# Fitting a nanobody to ribonuclease HII

How can a binder grip a surface that mixes charged side chains, aromatic rings and exposed loop backbone, when every polar group it covers must give up water? That is the problem posed here by clostridial ribonuclease HII. All structures and binding effects below are computed, not measured.

Target: MDNLIKDMRENLNSYSFKVVSDLVKELEVNRDNKAQIKELADLLKEDKRKNVSSLGNRLEKNLNNLIKEEERVKNMYLFDKSFGDYKYVAGVDEVGRGPLAGPIVSAAVILDSSDLDDIILYINDSKKLSEHKREELSEIIKEKALSYSISMCDSKEIDEKGIGYCNNEVFIKACEGLSIKPDLVLSDGYLIKNFNGENKHVIKGDTKSACIACASIIAKVYRDNIMKEYNKKYPQYDFEKNVGYGTKTHVDALKEVGPTEIHRMSFLKNIL

Starting nanobody: EVQLVESGGGLVQAGGSLRLSCVASGIDISDHPMAWYRQPPGNERDWVATIIYSTPDYADSVKGRFTVSRDNAKNTLYLQMNSLEPEDTATYYCWDYESRIWGQGTLVTVSS

Modelled complex:
């Protein structure tokens, strides 16, 4: 990076736009090179060639977006620390309450809240990311988390015990599956009932809490992959697209060919 | 109290445009699979559009004319309706697939 900056300071006017563009396109704007990126952006913005100065403006915009994202995520980490002097704070979230088919899934995550220099960027912004980007983020979270755990209840358990019972059970089982016992558990939206430990709920937790946001992402990716696998076995229902939700295509298939073993029969009462 | 409240309906001439809103309170819908349905007078409720994460899908009758979107900061689902036809006249409802709740509905009337 520093050699590139020195080269650009000395030789920018002798480079064609294509050479400059190719060099800039290969750059990653990250937390480690902000000062160098700022310096390069300033150099490019001062160039007389409009296409080169436009590269500088884009690079500066990318840098400013990174800085804003860092501040957003640091605040989410600080939120987790705001509840008191707890060593291990776990976030827990679920996915799959509403689908007509497939399990309800929960994940629990403990992050290293002592190191705000090593945060996981883009958590909670995953709603706008492609499916591949969301999967990448899930792997980063699994790698960097101090501990994580995933739990689920299948459609037969949901039919027998009810969705509310199963939601609470997957919260408890995800927390109990952690390799580190949390000192505080933060759950998204719903307080965990009959939990053996200290717990609180957070309204819109996946936007406020770093550990809840990470749990939300892991749970979502895990459940979506389960439904993609079921799409291979039951292609008629379009599970790859709807992930078990009662979309038009899913309901039409139910009426044509009937339910499968993974359908929540108790949810189909008003459909069939 | 959890609820979905639609607004933006009204009377519009054929070829016109309307933008419907569905505002959630008591629940965060920003990650939820959501849908728009409509109920023409004297008829059953018909599916219009779905959004699952960032991926929309549309009924053939509205494809290319309607756009579903959301604003997570406002906890709101939108339906942009362009090139409206008299057959689009209906009460429009939003649906949250996750919580399995309906909104109250907003009436759209398209005059010929």

Numbering runs sequentially along each chain, without an antibody scheme. Each design modifies the working design, the best so far.

## 1. D28->E

Problem: Up, down or flat: predicted binding after D28->E in CDR1?

Solution: Sharply down. D28 rests against target K204, near the like-charged D206. The longer glutamate yields no reliable pose, so contacts cannot explain the drop.

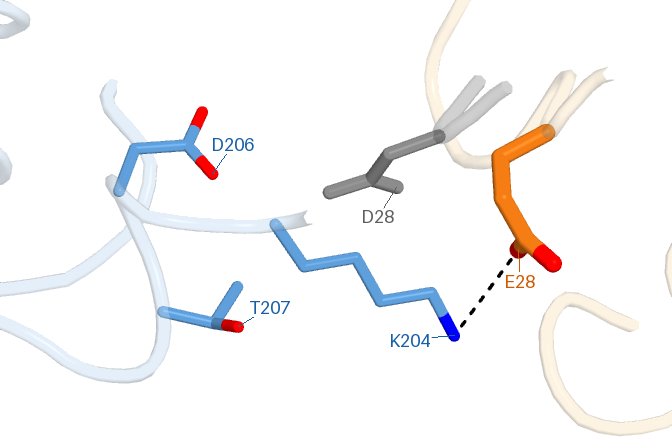
D28->E near target K204 and D206, with the old side chain gray, the new one orange and target residues blue. These views use one predicted model apiece and draw its polar contacts as dashes; the description keeps to bonds found in a majority of the models.

## 2. Y53->W

Problem: Is it true that Y53->W in CDR2 would leave binding unaffected?

Solution: No, predicted binding drops steeply. Y53 lies against target K220 and D224, hydrogen-bonding to the latter. Tryptophan lacks tyrosine's hydroxyl, but without a trustworthy pose the cause stays uncertain.

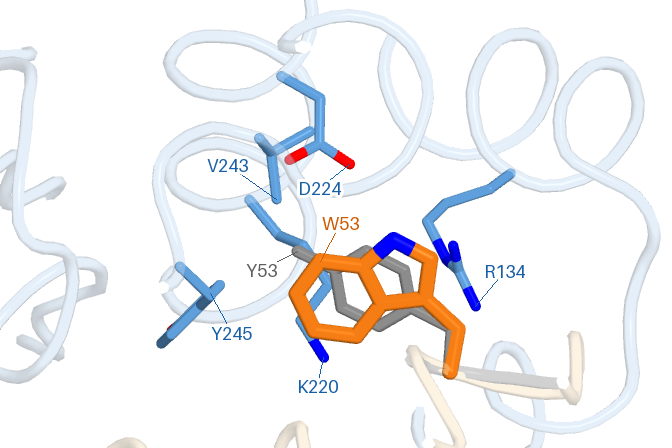
Y53->W overlaid on the earlier pose, near target K220 and D224.

## 3. Y53->W and R100->Q

Problem: Would you expect Y53->W, together with R100->Q in CDR3, to help engagement?

Solution: Yes, it is predicted to help greatly, and both replacements enter the working design. W53 trades target K220 and D224 for K127, while Q100 keeps arginine's contact with target F267. Binder D46 gains a salt bridge to target K255, and binder T50 and W95 meet target G246 and I271. Since W53 alone fares badly, the benefit seems to depend on context.

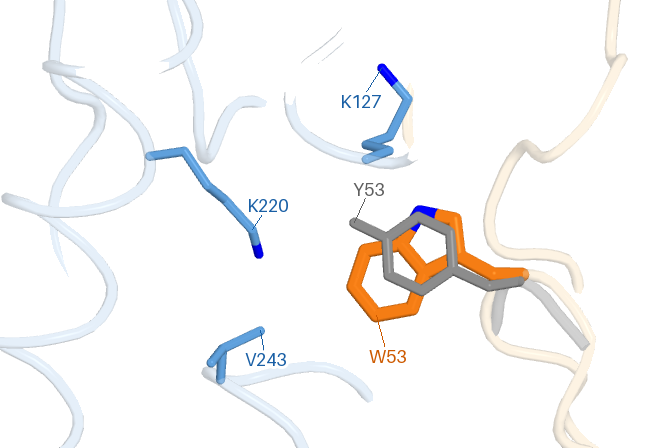
Y53->W with target K127, K220 and V243, the old binder overlaid on the new pose.

## 4. D28->P

Problem: How would you characterise the impact of D28->P on the bound state?

Solution: Its predicted stability is essentially unaltered, and D28 stays. Aspartate now forms a salt bridge with target K204, which proline only grazes; binder W95 adds contact with target N270. The bridge appears dispensable.

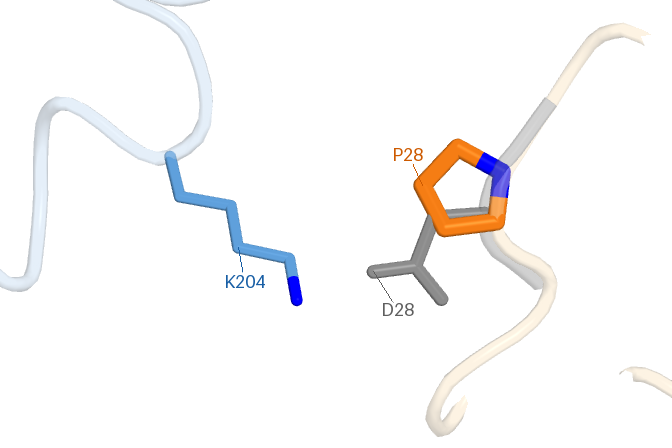
D28->P beside target K204.

## 5. I52->L

Problem: What is the binding consequence of I52->L in CDR2?

Solution: Predicted binding is enhanced, and L52 is kept. Isoleucine touches target Y245; leucine reaches T247 too. Branching farther from the backbone probably fits this loop better.

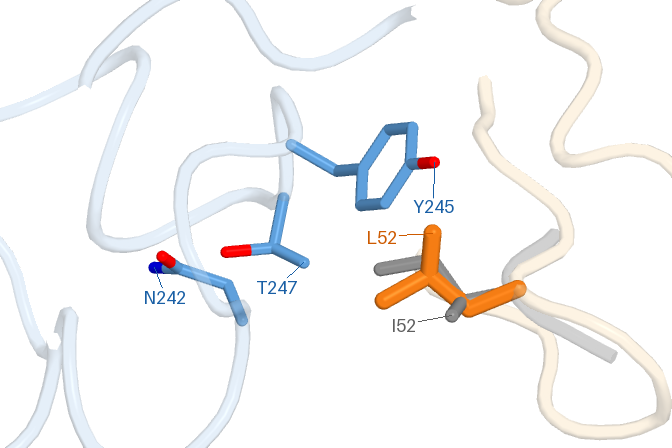
I52->L with target N242, Y245 and T247.

## 6. D57->G and Y97->E

Problem: Up, down or flat: predicted binding after D57->G in CDR2 and Y97->E in CDR3?

Solution: Far down, with no dependable pose. D57 hydrogen-bonds to the backbone of target K248. Y97 nestles against target G98, L100 and Y245 and bonds to the G246 backbone. Losing either side chain could be responsible.

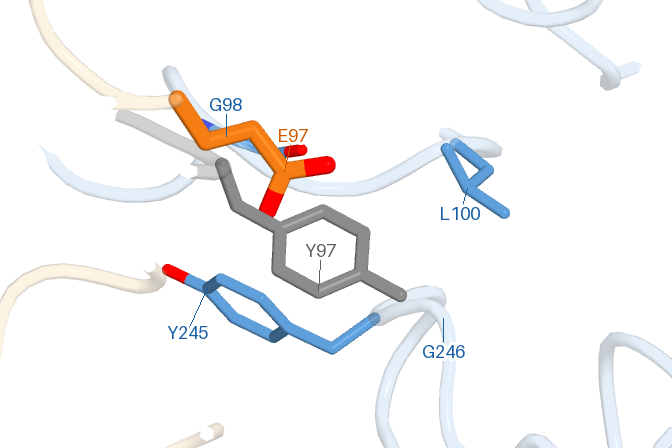
Y97->E with target G98, L100, Y245 and G246.

## 7. D28->E

Problem: Is it true that D28->E would leave the current working design's binding unaffected?

Solution: Yes, essentially unaffected in the prediction, so D28 remains. Glutamate preserves the salt bridge to target K204 and adds packing against it. The contrast with design 1 suggests that the surrounding interface determines tolerance.

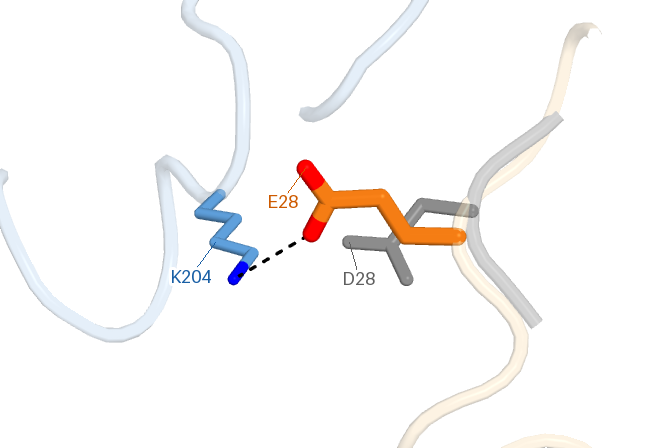
D28->E beside target K204.

## 8. T50->I

Problem: Would you expect T50->I in CDR2 to help engagement?

Solution: Yes, the prediction improves, and I50 is carried forward. Threonine touches target G246 and hydrogen-bonds to its backbone; isoleucine instead sits against T247. Binder D28, D31 and L52 gain contacts with target K204, K127 and N242 respectively. Nonpolar packing and these adjustments apparently outweigh the lost bond.

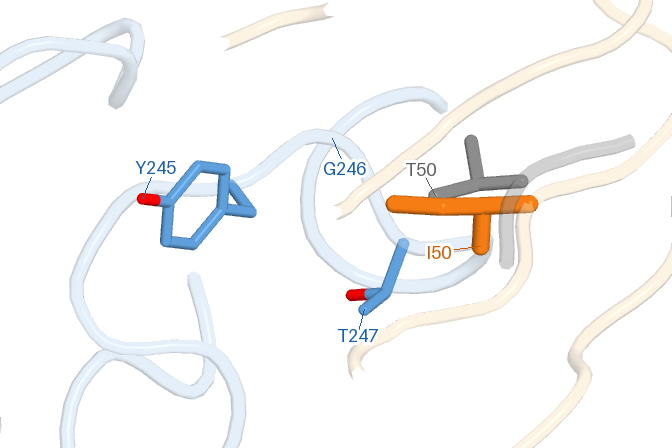
T50->I with target Y245, G246 and T247.

## 9. Y58->W and Q100->V

Problem: How do Y58->W in CDR2 and Q100->V affect the bound state?

Solution: It is strongly destabilised in the model, and both are dropped. Either ring at 58 only brushes target K248, and valine adds target R97 to the F267 contact. Despite gains elsewhere, binder D31 loses target K127 and binder I50 loses target T247. These losses may matter, but neither replacement can be singled out.

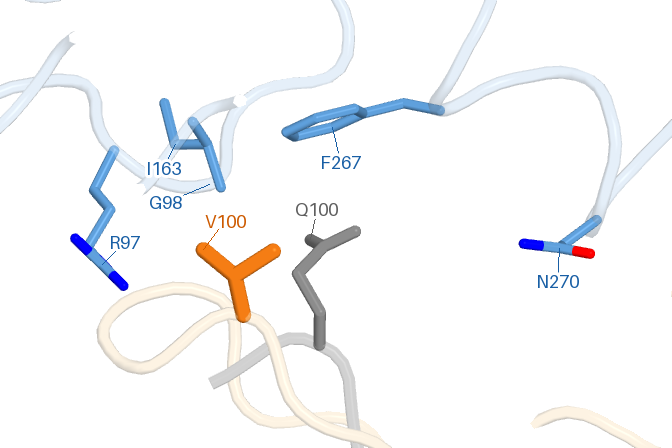
Q100->V with target R97 and F267.

## 10. Q100->R

Problem: What is the binding consequence of Q100->R?

Solution: Predicted binding is about unchanged, so Q100 stays. Both long side chains contact target F267. Binder Y97 loses target G98, while binder E98 loses its backbone bond to target R97 but escapes the like-charged E94. Glutamine's part in the design 3 gain evidently does not carry over to this background.

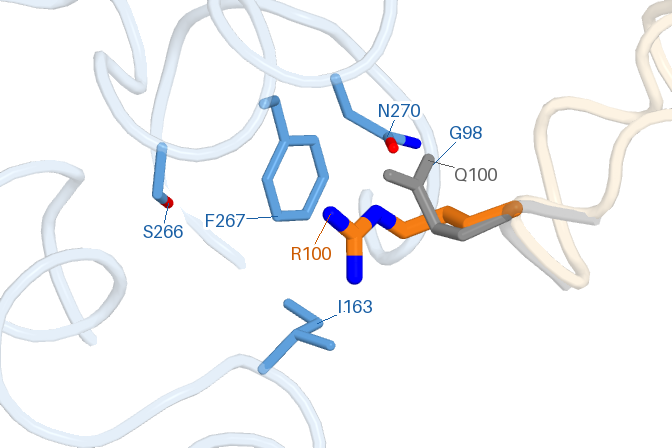
Q100->R with target G98, F267 and N270.

## 11. P33->Y

Problem: Up, down or flat: predicted binding after P33->Y in CDR1?

Solution: Well down, and no credible pose emerges. Proline's compact ring leans on target Y245. Tyrosine may be too bulky, or may loosen a loop that proline constrains.

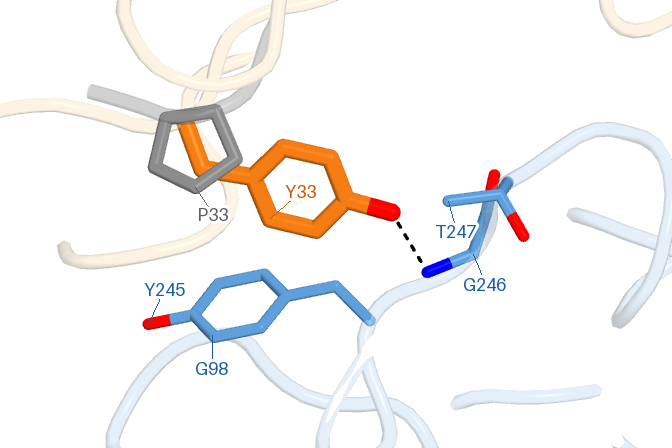
P33->Y with target Y245, G246 and T247.

## 12. D57->E and Y97->S

Problem: Is it true that D57->E with Y97->S would leave binding unaffected?

Solution: No, predicted binding falls heavily, so neither is adopted. E57 preserves the bond to target K248's backbone, though its packing moves to T247. S97 retains only target G98, giving up L100, Y245 and the G246 bond. Binder D28 and D31 also lose contacts. The missing ring is a plausible cause, but is not tested alone.

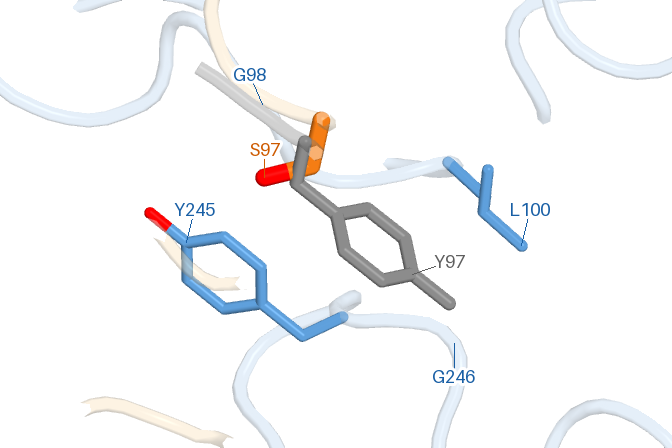
Y97->S with target G98, L100, Y245 and G246.

## 13. I50->E and L52->I

Problem: Would you expect I50->E with L52->I to help engagement?

Solution: No, it is predicted to hinder it severely, and both are discarded. The pose shifts: both new residues touch target T247, but position 52 leaves N242 and Y245. Binder framework residue W47 loses target G246, T247 and V251. Placing a charge amid this packing may compound the cost of undoing design 5.

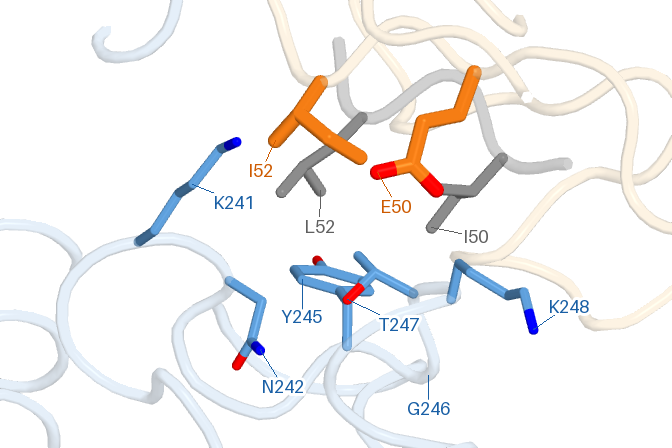
I50->E and L52->I with target N242, Y245 and T247.

## 14. D31->E

Problem: How would you characterise the impact of D31->E in CDR1 on the bound state?

Solution: Its modelled stability barely changes, and D31 remains. Glutamate still touches target K127 but loses both the salt bridge and the unfavorable proximity to target D125. These effects may cancel.

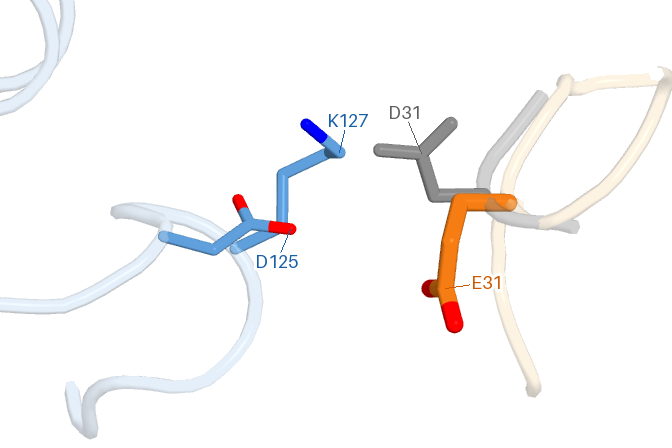
D31->E with target D125 and K127.

## 15. D31->Q and Y97->D

Problem: What is the binding consequence of D31->Q with Y97->D?

Solution: Predicted binding is greatly reduced, with no convincing pose. Glutamine removes the charge facing target K127, and aspartate replaces the ring beside target L100 and Y245. Design 14 tolerates losing that salt bridge, so suspicion falls on position 97, without proof.

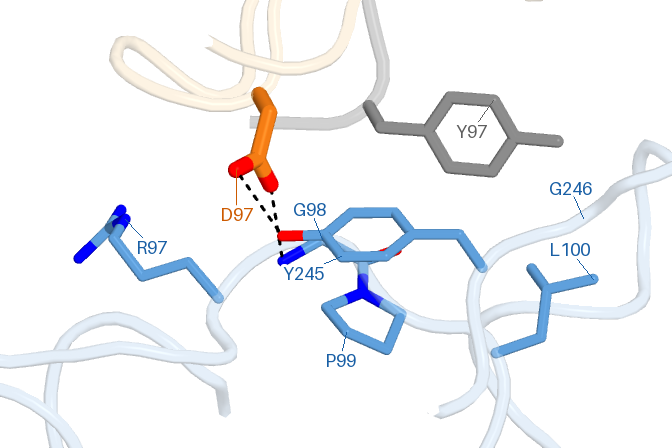
Y97->D with target G98, L100, Y245 and G246.

## What the target wants

The best design is number 8, carrying T50->I, I52->L, Y53->W and R100->Q. It has a confidently modelled interface and is predicted to bind far better than the start.

Final nanobody: EVQLVESGGGLVQAGGSLRLSCVASGIDISDHPMAWYRQPPGNERDWVAIILWSTPDYADSVKGRFTVSRDNAKNTLYLQMNSLEPEDTATYYCWDYESQIWGQGTLVTVSS

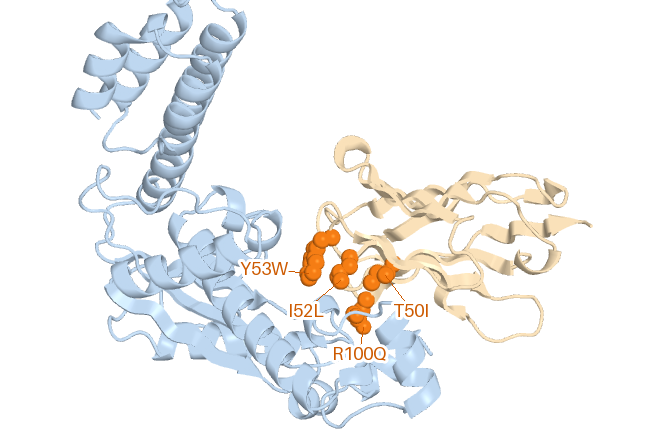
The final complex, target pale blue and binder pale orange, with changed side chains as orange spheres.

The predictions favor close packing along target Y245 to K248: compact proline at binder position 33, nonpolar isoleucine at 50, leucine at 52 and aromatic tyrosine at 97. Binder W47, D57 and Y97 supply hydrogen bonds to that stretch's backbone. Tryptophan suits position 53 in this background, lying against target K127, V243 and Y245.

Binder positions 28 and 31 appear more forgiving once this interface is established, and 100 accepts glutamine or arginine against target F267. The predictions argue against tyrosine at 33 and, less certainly because these come only in paired replacements, against an acid at 50, valine at 100, and small or acidic side chains at 97.